# Reading a nanobody interface against a YtkA-like domain

An asparagine sits between a leucine and an isoleucine in a loop of our target, offering hydrogen bonds amid oily neighbors. The target is a YtkA-like domain-containing protein from a Planctomycetota bacterium, and the binder is a nanobody. The structures and binding effects here are all model predictions, not experimental findings.

Target sequence: MLLIVFGALASCQSPLPLLRFPSGQAPLNEIFSFEVELVDGPAESVSVNADMPAHGHGMITEPVVIKIDETHYRVDGMMLHMPGYWEIYVEVSRNGQSERFMVPLTLEAWQ

Starting nanobody: QVQLVESGGGLVQAGGTLKLSCAASGSIPKILEMAWYRQAPGKQRELVASIIYDDSTFYADSVKGRFTISKDNAENTLYLRMNSLKPEDTAVYYCKALVKIGGRYHFYWGQGTQVTVSS

Positions run sequentially along each chain, with no antibody numbering scheme. The asparagine is the target's N29, and the nanobody meets the surrounding loops with its framework and its binding loops, CDR1, CDR2 and CDR3. Every mutation is made in the nanobody, on the best design so far, which we call the baseline.

## 1. Do R to E at position 104 and F to A at position 107 weaken the binder?

No, it is predicted to bind more strongly, and this design becomes the baseline. In CDR3, F107 lies against the target's E30, I31 and M79, while alanine makes no lasting contact. Position 104 makes none with either charge. The binder's S56 also loses its hydrogen bond to target H57, and its L98 leaves target I60. These losses don't explain the gain, and neither mutation can be credited alone.

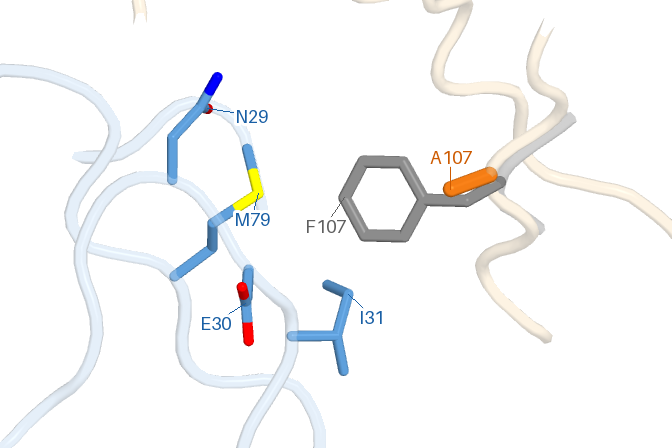
F to A at position 107 near target N29, E30, I31 and M79, with the old side chain in gray, the new in orange and target residues in blue. These views use one predicted model apiece and draw its polar contacts as dashes; the text follows the consensus of the predictions, so the two can differ.

## 2. Could I to L at position 52 and Y to W at position 105 tighten the hold?

No, the predicted hold is far looser. In the baseline, I52 of CDR2 rests on target I60. Y105 of CDR3 nestles against the target's I31, T61 and G77 and hydrogen-bonds to the backbone of E62. The variant has no reliable pose, perhaps because leucine branches differently or tryptophan is too bulky.

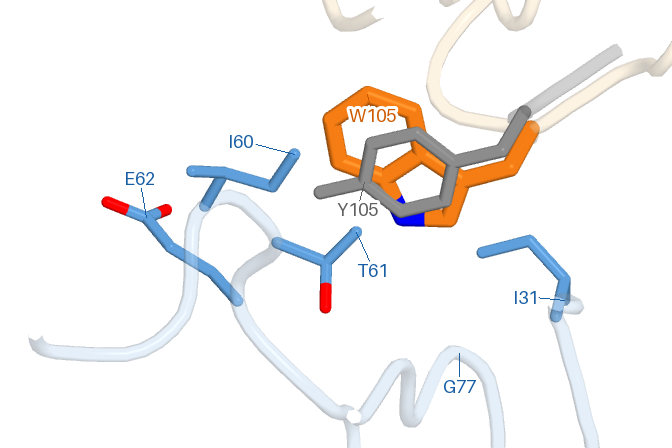
Y to W at position 105, with target I31, T61, E62 and G77.

## 3. What is the verdict on E to H at position 33 and Y to I at position 53?

Strongly detrimental, the model predicts. E33 in CDR1 hydrogen-bonds to target N29, and both it and Y53 in CDR2 lean on target I60. With no dependable placement for the variant, we can only suspect that the new shapes fit this patch poorly.

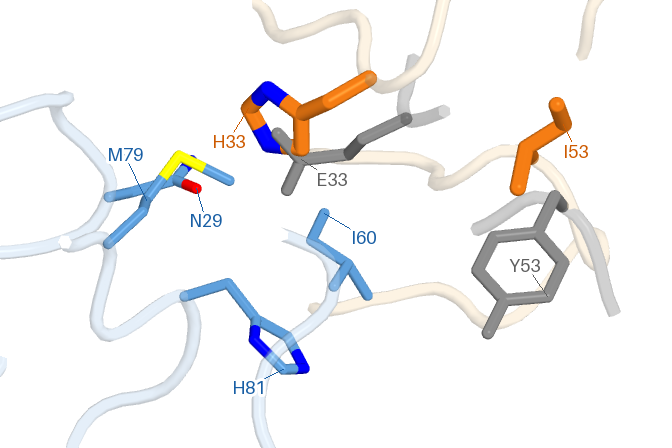
E to H at position 33 and Y to I at position 53, with target N29, I60, M79 and H81.

## 4. Are Y to L at position 53 and Y to K at position 105 an improvement or a regression?

A large predicted regression. The binder gives up the ring on target I60 and the ring against target I31, T61 and G77, and no convincing pose emerges. Leucine and lysine may be poor substitutes for those flat surfaces.

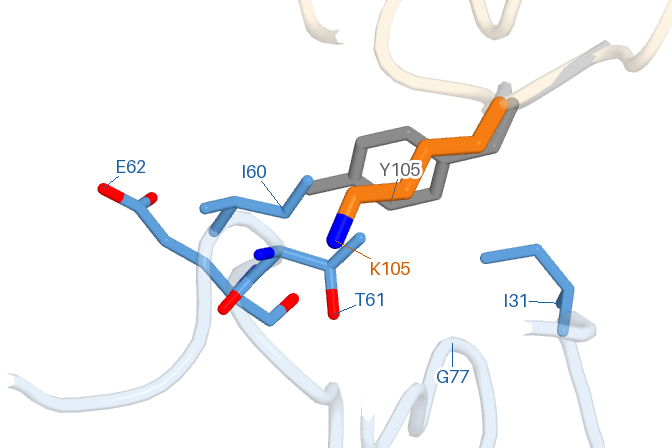
Y to K at position 105, overlaid on the earlier pose, with target I31, T61, E62 and G77.

## 5. Do D to T at position 54 and F to Y at position 58 make a weaker binder?

No, the prediction is a stronger one, and it becomes the baseline. Both positions are in CDR2. Position 54 has no stable contact before or after, and Y58 covers the target's M82 and P83 just as phenylalanine does. Framework residue L47 gains contact with target N29, but this design alone cannot show which mutation helps.

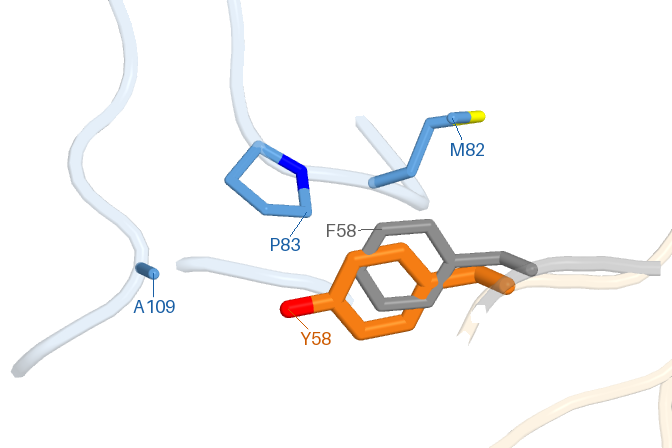
F to Y at position 58, with target M82, P83 and A109.

## 6. Could K to E at position 100 and Y to E at position 105 give a firmer grip?

No, the modelled grip is much looser, with no trustworthy pose. K100 in CDR3 forms a salt bridge with target E62 in the starting design, though it only grazes it in the baseline. The mutations remove the binder's Y105 ring and add negative charges near that target glutamate, so repulsion is a plausible contributor.

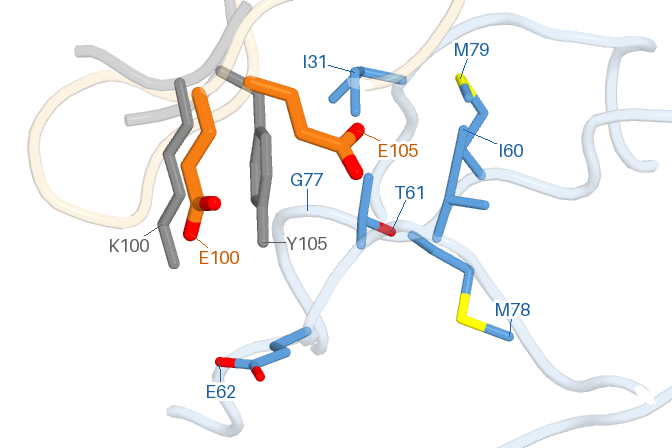
K to E at position 100 and Y to E at position 105, overlaid on the earlier pose, with target I31, T61 and E62.

## 7. How do E to Y at position 33 and K to Y at position 100 fare?

They are predicted to be very detrimental. The glutamate that bonds to target N29 and the lysine that brushes target E62 both become large rings. Crowding is possible, but the model cannot place the binder with confidence.

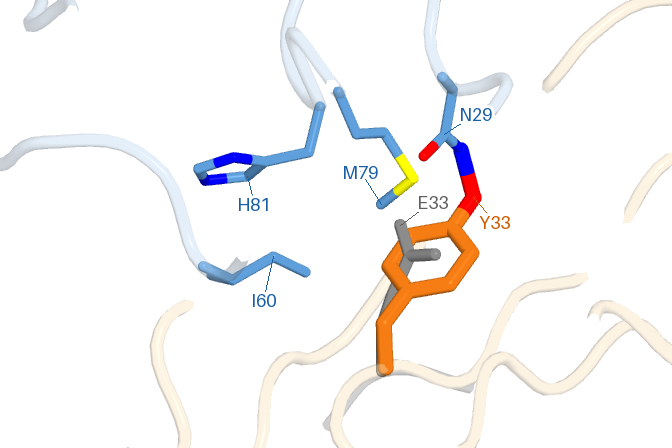
E to Y at position 33, with target N29, I60, M79 and H81.

## 8. Are K to Q at position 96 and Y to Q at position 105 a step forward or back?

A long step back in predicted binding, and the pose changes. K96 in CDR3 normally hydrogen-bonds to the backbone of target N29, whereas Q96 only skims target R20. Q105 leaves the tyrosine's site, touching target L18 and bonding to the backbone of P17 and L19. New hydrogen bonds need not mean a better interface.

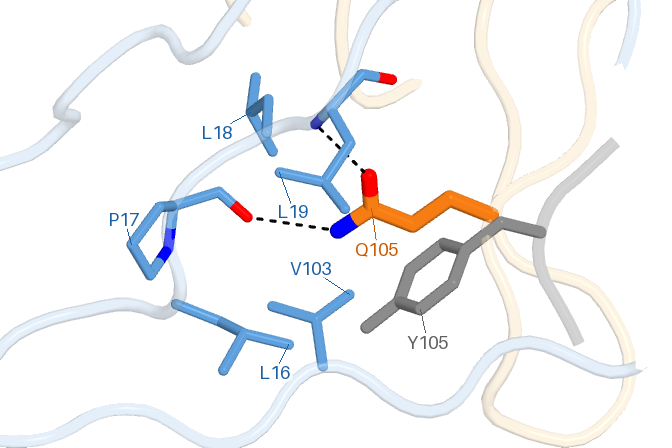
Y to Q at position 105, with the old binder overlaid on the new pose near target P17, L18 and L19.

## 9. Does Y to F at position 58 weaken the binder?

Yes, it is predicted to be far weaker. Either ring sits on the target's M82 and P83, so the contacts don't explain the drop. This lone reversal does suggest that the tyrosine's hydroxyl matters, and that it contributes to the gain in design 5.

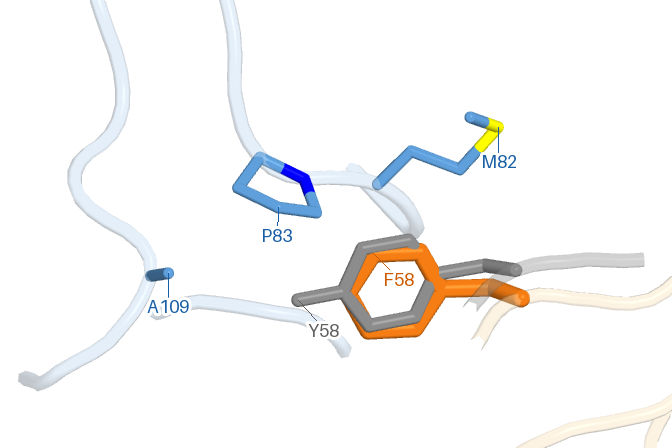
Y to F at position 58, with target M82, P83 and A109.

## 10. Could E to L at position 33 and M to R at position 34 strengthen the hold?

No, the predicted hold stays similar, and the baseline stands. L33 trades the hydrogen bond to target N29 for packing against N29, I60 and H81, which may compensate. Its CDR1 neighbor at 34 has no lasting contact either way. In the framework, E46 picks up target W110 while L47 loses target N29.

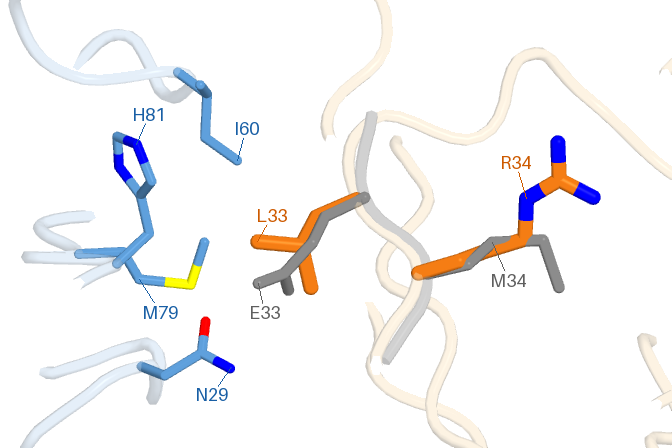
E to L at position 33 and M to R at position 34, with target N29, I60, M79 and H81.

## 11. What is the verdict on Y to R at position 58 and Y to M at position 105?

Highly detrimental in the model, which finds no credible pose. Flexible chains replace the rings on the target's M82 and P83 and on its I31 and T61. Arginine's charge may suit the first patch poorly, and methionine has no hydroxyl to offer at the second.

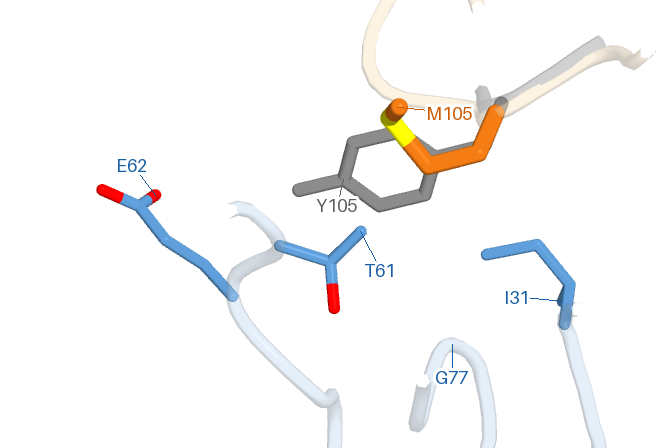
Y to M at position 105, overlaid on the earlier pose, with target I31, T61, E62 and G77.

## 12. Is E to T at position 33 an improvement or a regression?

A predicted regression. Threonine touches target I60 but loses the hydrogen bond to target N29. It is probably too short either to reach that partner or to pack as broadly as leucine.

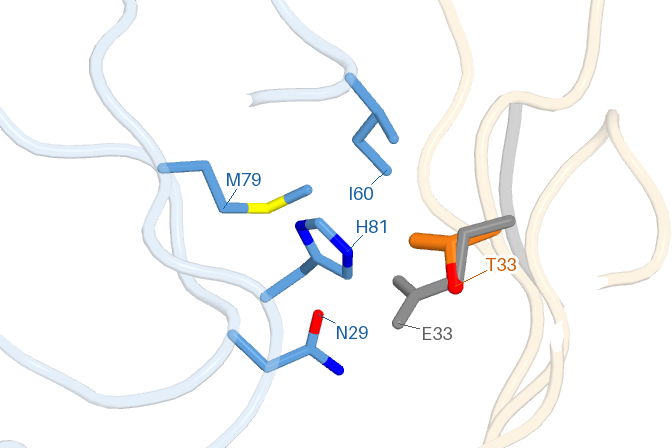
E to T at position 33, with target N29, I60, M79 and H81.

## 13. Does E to Q at position 33 make the binder weaker?

No, stronger by prediction, and this is the new baseline. Glutamine keeps the hydrogen bond to target N29 and adds packing on target I60. It has glutamate's reach without the charge, which likely suits these oily surroundings.

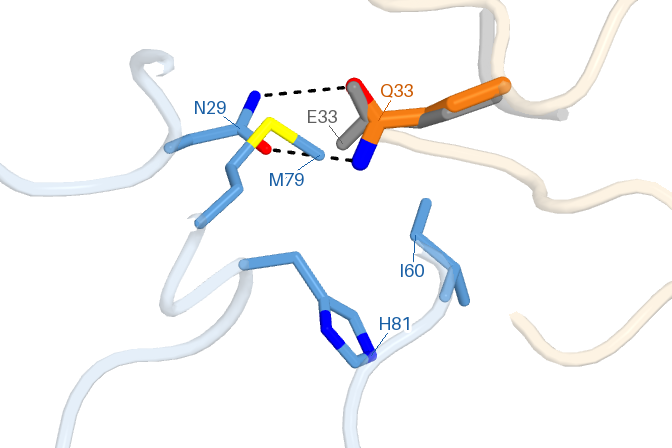
E to Q at position 33, with target N29, I60, M79 and H81.

## 14. Could Y to R at position 58 and Y to H at position 105 tighten the grip?

No, the expected grip is far looser, and the pose is unresolved. Arginine again replaces the ring on target M82 and P83. Histidine keeps a ring for the target's I31, T61 and G77, but a smaller, more polar one. Either change could be responsible.

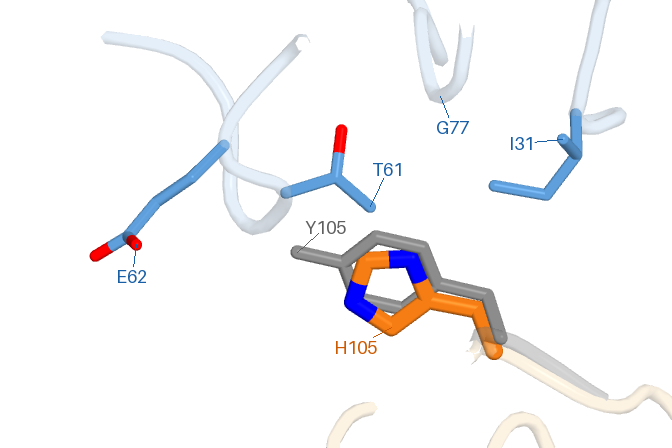
Y to H at position 105, overlaid on the earlier pose, with target I31, T61, E62 and G77.

## 15. How do L to R at position 32 and Y to N at position 105 fare?

They are predicted to be severely detrimental. L32 in CDR1 hardly reaches target I60, while R32 lies on target I31 and forms a salt bridge with D76. N105 loses the tyrosine's packing and its bond to the target's E62 backbone, merely brushing I31, F32 and S33. The salt bridge apparently cannot make up the difference.

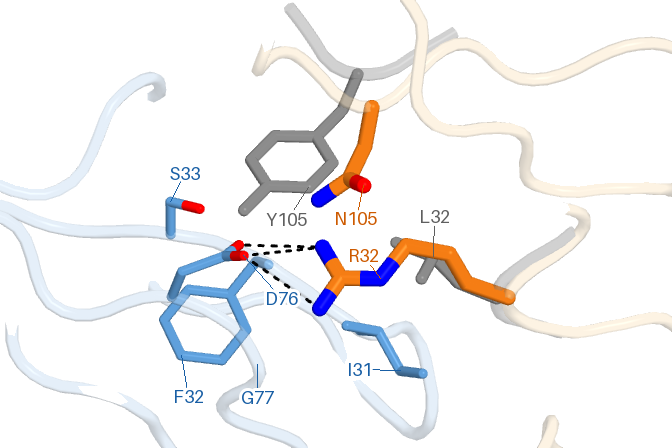
L to R at position 32 and Y to N at position 105, with the old binder overlaid on the new pose near target I31, F32, S33 and D76.

## 16. Are Y to G at position 53 and Y to H at position 105 a step forward or back?

Far back, according to the prediction. Glycine gives up the contact with target I60. H105 still meets the target's I31 and T61 but loses G77 and the bond to the E62 backbone, possibly for lack of reach. The blame cannot be divided.

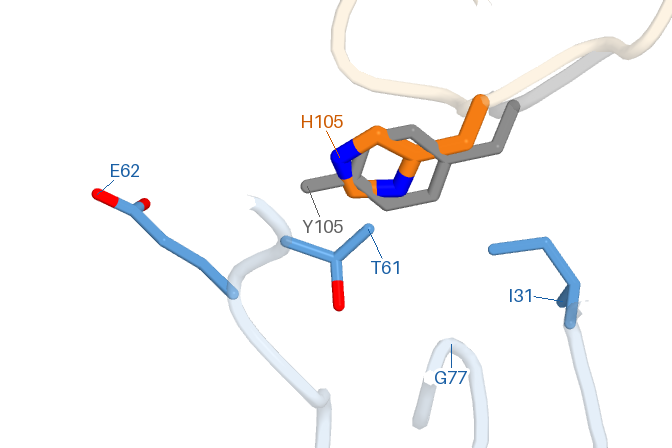
Y to H at position 105, with target I31, T61, E62 and G77.

## 17. Do K to P at position 96 and Y to N at position 105 weaken the binder?

Yes, predicted binding is much weaker, with no reliable pose. Proline cannot donate lysine's hydrogen bond to the target's N29 backbone and may distort the base of CDR3. Asparagine offers little of tyrosine's surface to target I31, T61 and G77.

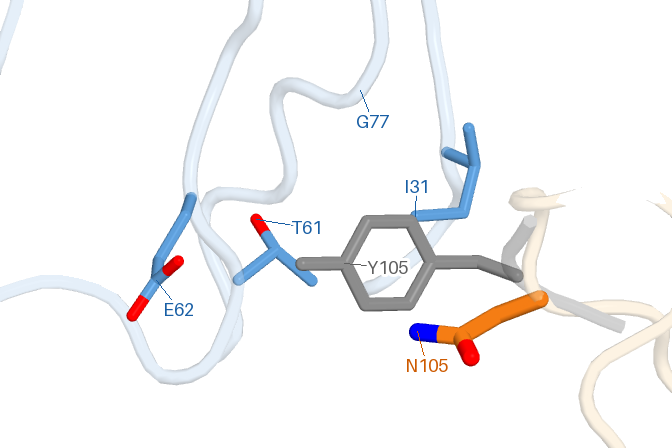
Y to N at position 105, overlaid on the earlier pose, with target I31, T61, E62 and G77.

## 18. Could Y to E at position 105 give a tighter hold?

No, the computed hold is far looser. E105 still touches target T61 and hydrogen-bonds to the E62 backbone, but loses I31 and G77. Since this mutation comes alone, it suggests that a backbone bond is not enough without the ring's packing, though the added charge may also hurt.

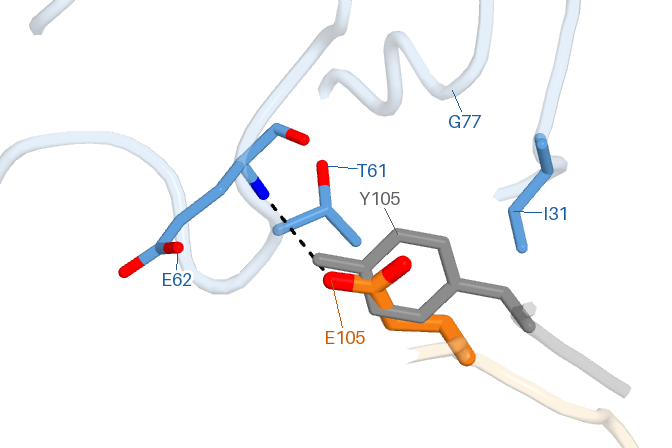
Y to E at position 105, with target I31, T61, E62 and G77.

## What this target wants

The best binder is design 13, which carries Q33, T54, Y58, E104 and A107. It is predicted to bind far better than the start, though its modelled interface is only moderately confident.

Final nanobody: QVQLVESGGGLVQAGGTLKLSCAASGSIPKILQMAWYRQAPGKQRELVASIIYTDSTYYADSVKGRFTISKDNAENTLYLRMNSLKPEDTAVYYCKALVKIGGEYHAYWGQGTQVTVSS

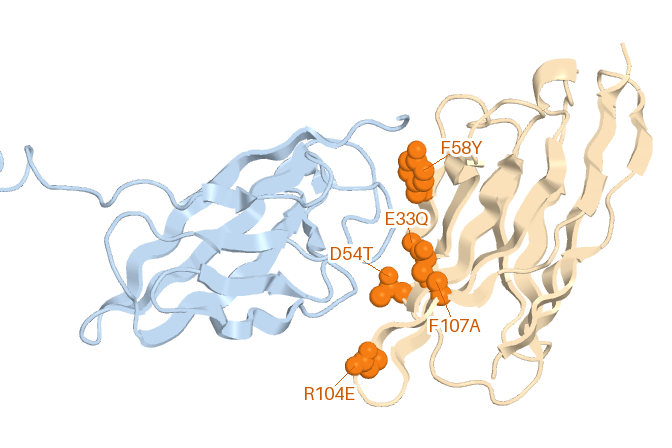
The final complex, with the target in pale blue, the binder in pale orange and side chains that differ from the start as orange spheres.

The predictions favor hydrogen bonds around target N29, supplied by the binder's Q33, framework Y37 and K96. At position 33 they prefer a neutral, polar side chain with glutamine's reach. Leucine is tolerated alongside R34, while threonine falls short.

Around that center, they favor nonpolar packing. The binder's I52 and Y53 rest on target I60, its L47 on target L28 and N29, and its L98 on target I31 and M79. Replacements at 52, 53 and 96 fare badly, but always with a second mutation, and 37, 47 and 98 are untested.

The clearest predicted preferences are for tyrosine at binder position 58, over target M82 and P83, and at 105, against target I31, T61 and G77 with a bond to the E62 backbone. Every design that replaces either tyrosine is far worse, although only phenylalanine at 58 and glutamate at 105 are tested alone. The predictions argue against giving up these tyrosines, even when a variant offers a new salt bridge or hydrogen bond in return.